How can a small protein grip a surface that mixes oily side chains with charged ones? Covering hydrophobic groups is favorable, but taking water away from a charge is costly unless a polar partner compensates. The target, a bacterial BrnT family toxin, poses this problem across strands, loops and a helix.

Target sequence: MYFEWSEIKNHVNYEKHGVWFEEAQTVWTTGSSVEFYDPEHSFEIEDRFIRIGLSEKLNLLLVVFCERADGTVIRIISSRRATLKERVQYEKGI

Starting minibinder, 80 residues: QRLPRLTRRERRFVHIELRRFFRRHGIPYSSLGRYDEEELRRSFINFLRRSPDFRFSDDSYPRIRFMFSLMFIYVVDAHQ

Predicted starting complex, target first:
């Protein structure tokens, strides 16, 4: 499994949300994440998904991503900290 | 403690059926906040169980319910 992103978008994301994509990718390694389809960012030629989980820094992050190469490549599109409502719901399911 | 993860095939099928469910019932994502989450989730799960195209193991449904609930909150907040 490989991760990719635009470095320009990585810097924009940090400016907006205080989250580097390097931290966001660690959500895939902590083992307590959940993903679902993202109707807010998907469009006809690219399905996008949300993954919510703990980073290695123990921040609960929401990560917008898509899959390339039949799921062997994860492209990170954006990330932010989960809202309180999202955290409460996440905690109910773990 | 942890719900079993869905396979990539299962995730894709849930996504396809989610879009089909909302389209069939005439529910735009922008109006989800008008619906009771628990009722809508149960209706979606029943819709999945009746699908002729794919069968989930019974162990997958708790994860699918959890995914629906998170998606619901996420979408409702996006349209506030």

All structures and binding effects here are computed, not measured. Each variant makes replacements in the parent sequence, meaning the best binder so far.

## Variant 1

Q: Is the binder improved by Arg11Val?

A: It appears not; predicted binding barely changes. In helix 1, valine still touches target Glu35 but gives up arginine's salt bridges to target Glu35 and Glu67, suggesting that they add little net benefit. The parent sequence stays.

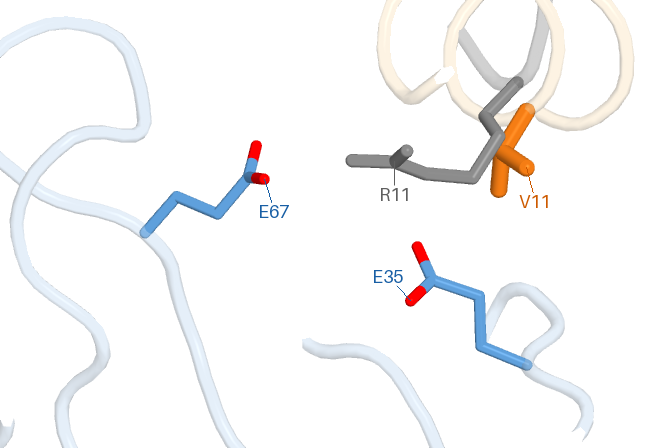
Arg11Val beside target Glu35 and Glu67, with the old side chain gray, the new one orange and target residues blue. Here and below, any dashes link polar atoms that lie close in one sampled model; the text counts only contacts that most of the models share.

## Variant 2

Q: What do Arg2Thr, Met71Trp and Tyr74Arg do to binding?

A: They severely impair predicted binding and are dropped. In the parent sequence, loop residue Arg2 hydrogen-bonds to the target's Gly31 backbone. In helix 4, Met71 meets target Phe36, while Tyr74 lies against target Phe36, Ile50 and Leu62. Arginine's charge may suit that oily patch poorly, but no reliable complex emerges, and the three effects cannot be separated.

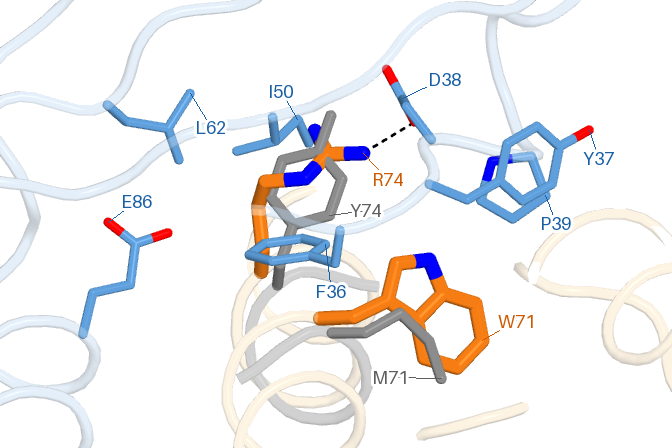
Tyr74Arg and Met71Trp near target Phe36, Asp38, Ile50 and Leu62.

## Variant 3

Q: With Leu3Thr, Leu70Phe and Met71His, which way does binding move?

A: Downward: predicted binding deteriorates, so none is kept. Loop position 3 only grazes the target either way. In helix 4, Phe70 adds target Ile52 and Glu86 to leucine's contacts, and His71 adds target Pro39, while binder Ser69 leaves target Gln89. Extra bulk or histidine's polarity may outweigh the added contact.

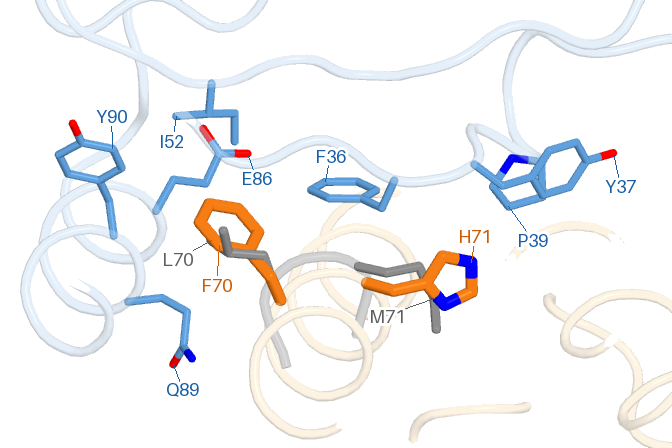
Leu70Phe and Met71His near target Phe36, Pro39, Ile52 and Gln89.

## Variant 4

Q: If Leu70Gly is made, does binding suffer?

A: Yes, predicted binding suffers greatly, and leucine stays. Leu70 nestles among target Val34, Phe36, Gln89 and Tyr90, whereas the variant cannot be placed with confidence. Glycine probably leaves a cavity and may also loosen helix 4.

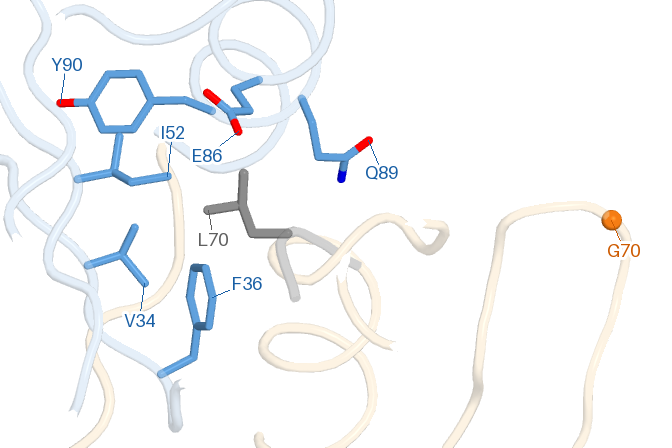
Leu70Gly, overlaid on the parent pose, with target Val34, Phe36, Gln89 and Tyr90.

## Variant 5

Q: Does His15Met improve the binder?

A: It appears not; modelled binding is similar, and histidine stays. This helix 1 position keeps touching target Tyr37 and Asp47, trading its hydrogen bond with the latter for contact with target Phe49. The two changes may cancel.

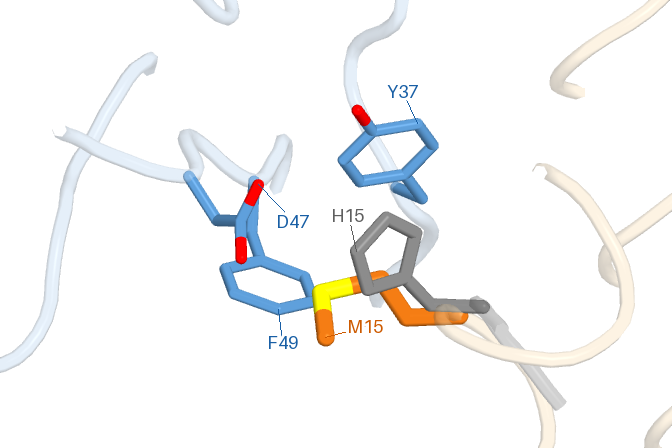
His15Met beside target Tyr37, Asp47 and Phe49.

## Variant 6

Q: How does Met67Ala affect binding?

A: It enhances predicted binding and enters the parent sequence. Methionine in helix 4 rests on target Phe36, which alanine merely brushes. Meanwhile, binder Leu70 reaches target Glu86, and binder Arg8 hydrogen-bonds to the target's Asp70 backbone. A smaller side chain may let the binder settle more comfortably.

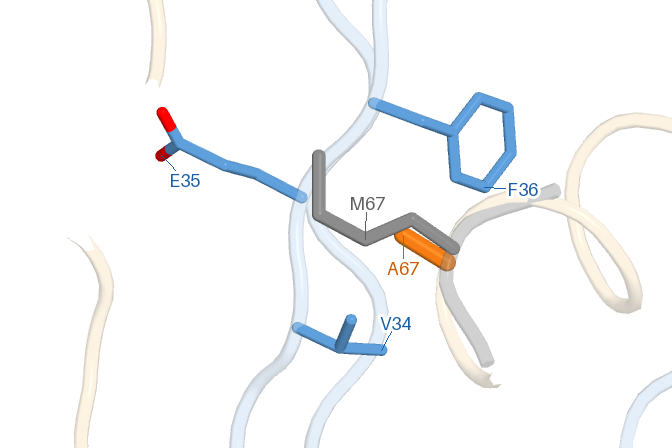
Met67Ala beside target Val34, Glu35 and Phe36.

## Variant 7

Q: For Tyr74Arg alone, in which direction does binding change?

A: Sharply downward in the prediction, so tyrosine stays. Its ring covers target Phe36, Ile50 and Leu62, and it hydrogen-bonds to target Asp38. Arginine yields no dependable binding arrangement, probably because these hydrophobic strand residues accommodate charge poorly despite the acids nearby. This replacement could by itself account for variant 2.

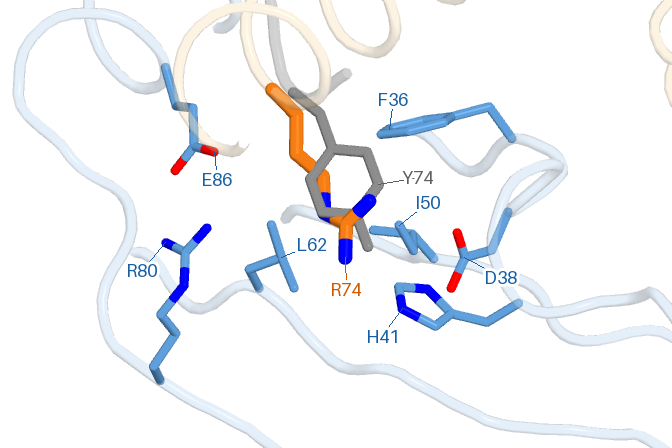
Tyr74Arg among target Phe36, Asp38, Ile50 and Leu62.

## Variant 8

Q: Would binding suffer with Arg2Glu?

A: No, it is expected to hold steady. The binder's loop swaps a hydrogen bond to the target's Gly31 backbone for one to target Ser32, suggesting that either charge is acceptable. The parent sequence is unchanged.

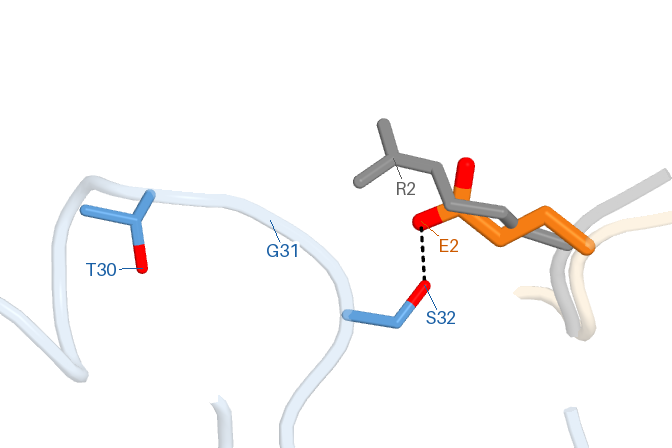
Arg2Glu near target Thr30, Gly31 and Ser32.

## Variant 9

Q: Is Ile73Val an improvement?

A: Apparently not; computed binding is about level, and isoleucine stays. Valine in helix 4 still meets target Lys85 and Gln89 and adds target Glu86. Binder Leu70 loses that glutamate, and binder Asp77 loses its salt bridge to target Lys85, at little apparent net cost.

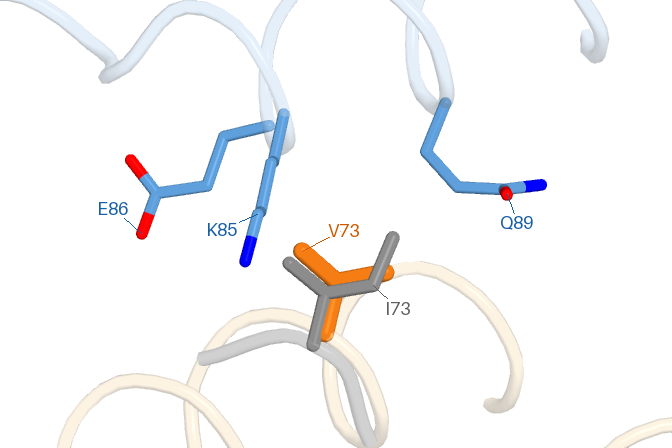
Ile73Val against target Lys85, Glu86 and Gln89.

## Variant 10

Q: What does His15Lys do to binding?

A: It leaves predicted binding essentially unchanged and is not adopted. Lysine keeps the contact with target Tyr37 and turns the hydrogen bond to target Asp47 into a salt bridge. The cost of shedding water may offset that attraction.

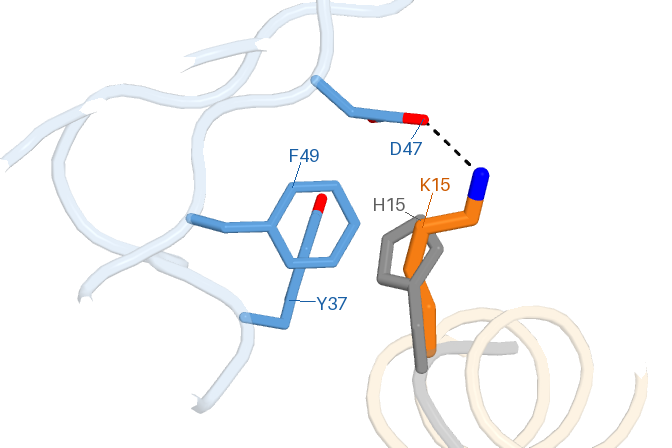
His15Lys beside target Tyr37, Asp47 and Phe49.

## Variant 11

Q: Which way does Arg2His shift binding?

A: Neither way appreciably, as modelled, so arginine stays. Histidine loses the hydrogen bond to target Gly31 and finds no lasting partner. This loop position seems to contribute little.

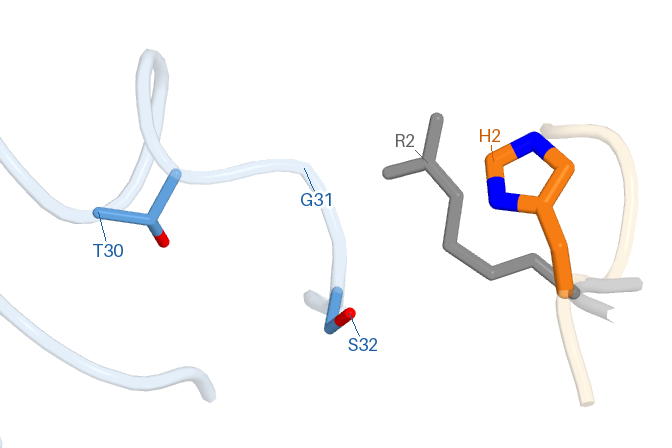
Arg2His near target Thr30, Gly31 and Ser32.

## Variant 12

Q: If Arg11Asp, Arg23His and Leu70Val are combined, does binding suffer?

A: Yes, predicted binding falls steeply, and all are discarded. In helix 1, Asp11 replaces arginine's salt bridges with a like charge beside target Glu35, while position 23 remains without a stable contact. In helix 4, the shorter Val70 loses target Ile52, Glu86 and Tyr90. Repulsion and poorer packing are both plausible causes.

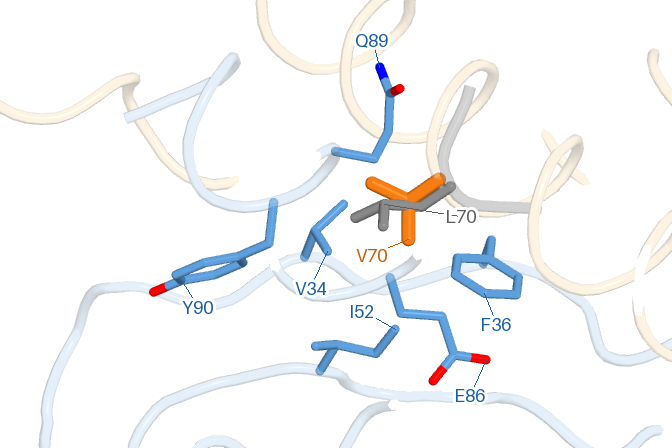
Leu70Val among target Val34, Ile52, Glu86 and Tyr90.

## Variant 13

Q: Is the binder improved by Val75Asn?

A: It appears not; predicted binding worsens, and valine stays. Valine in helix 4 sits against target Pro39, whereas polar asparagine only skims target Glu40. Binder Arg8 also loses its salt bridge to target Glu67. The proline ring probably prefers a nonpolar neighbor.

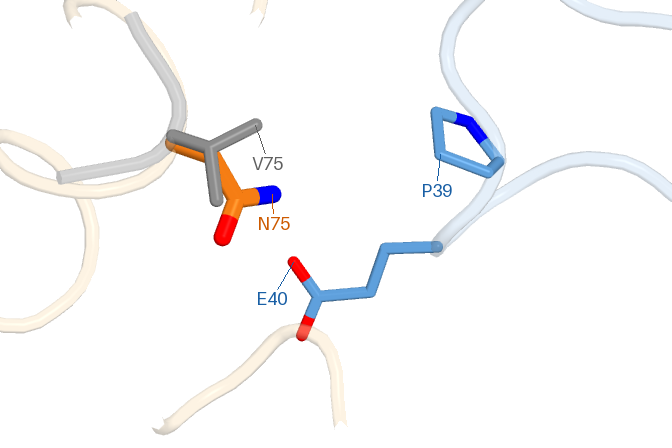
Val75Asn beside target Pro39 and Glu40.

## Variant 14

Q: What effect does Phe66Leu have on binding?

A: It strengthens predicted binding and is carried forward. Leucine in helix 4 keeps target Val34, Tyr90 and Gly93, exchanging target Ile94 for Gln89. Binder Arg2 and Arg5 also gain hydrogen bonds to the target backbone. A smaller hydrophobic group may fit better against the target's helix.

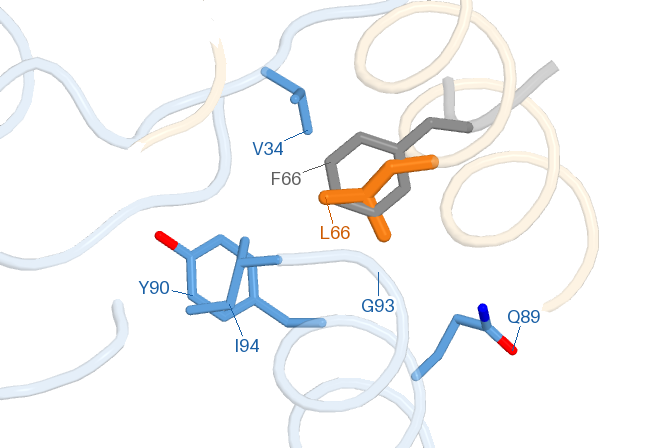
Phe66Leu among target Val34, Gln89, Tyr90, Gly93 and Ile94.

## Variant 15

Q: With His15Phe, Arg19Asn and Ala78Leu, which direction does binding take?

A: Upward: predicted binding improves, and all three join the parent sequence. In helix 1, His15, by now against target Glu35, Phe36 and Phe49, gives way to a phenylalanine on target Tyr37 and Pro39. Asn19 forfeits arginine's contact with target Tyr37 and salt bridge to target Asp47. Leu78 in helix 4 touches target Glu40, as alanine does. Greater hydrophobic burial may help, but no single replacement can be credited.

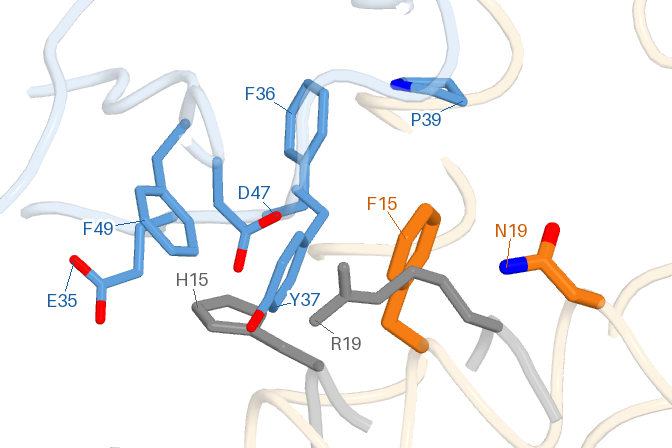
His15Phe and Arg19Asn near target Glu35, Tyr37, Pro39 and Asp47.

## Variant 16

Q: Would Leu70Trp, Ile73Tyr and Tyr74Met together harm binding?

A: Yes, predicted binding suffers badly, and the set is rejected. In the parent's helix 4, Leu70 meets target Val34 and Ile52, Ile73 meets target Lys85 and Gln89, and Tyr74 covers target Phe36, Ile50 and Leu62. Crowding or loss of the Tyr74 ring could be responsible, though there is no trustworthy complex to inspect.

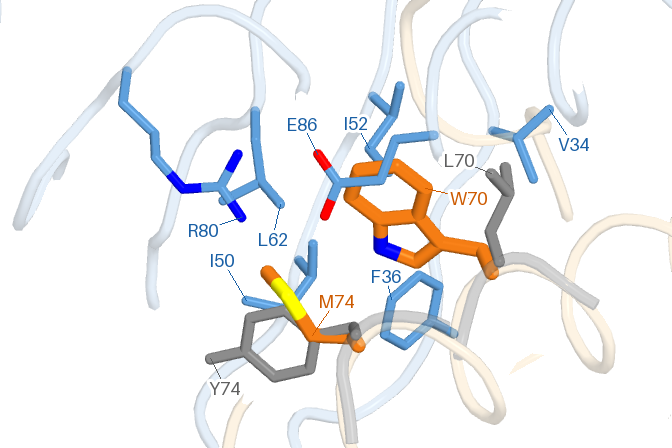
Leu70Trp and Tyr74Met, overlaid on the parent pose, with target Val34, Phe36, Ile50 and Ile52.

## Variant 17

Q: Does Pro28Arg improve the binder?

A: It appears not; computed binding hardly moves, and proline stays. Neither side chain at this loop position steadily engages the target, which probably explains the indifference.

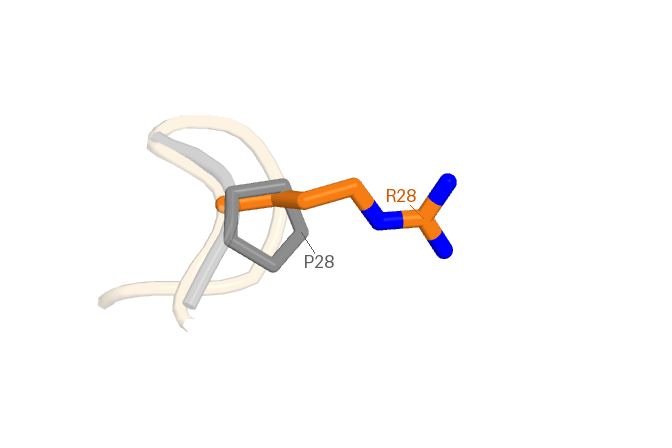
Pro28Arg, with no target residue close enough to draw.

## What this target asks of a binder

The best design is variant 15, carrying His15Phe, Arg19Asn, Phe66Leu, Met67Ala and Ala78Leu. Its predicted binding is far better than that of the starting design, and its interface is modelled with confidence.

Final sequence: QRLPRLTRRERRFVFIELNRFFRRHGIPYSSLGRYDEEELRRSFINFLRRSPDFRFSDDSYPRIRLAFSLMFIYVVDLHQ

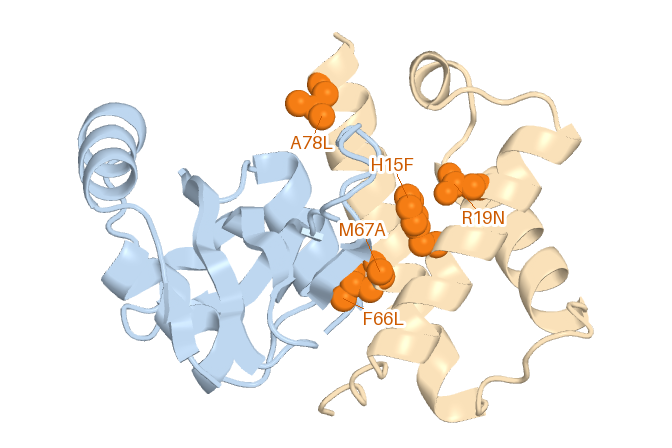
The final complex, with the target pale blue, the binder pale orange and side chains that differ from the start as orange spheres.

The predictions favor an interface carried by the binder's helix 4. Tyr74 supplies an aromatic ring for target Phe36, Ile50 and Leu62, Leu70 a medium-sized hydrophobic group between the target's strands and helix, and Val75 a nonpolar partner for target Pro39. Nearby, less bulk is preferred, with leucine at binder position 66 and alanine at 67. Binder Phe15, Asn19 and Leu78 are supported only as a set.

Binder positions 2, 28 and 73 tolerate the single replacements tried, and gaining or losing a salt bridge need not matter. The predictions argue against arginine at 74, glycine at 70 and asparagine at 75. Less certainly, because the evidence comes from combined replacements, they also discourage valine or aromatic residues at 70 and an acid at 11, facing target Glu35.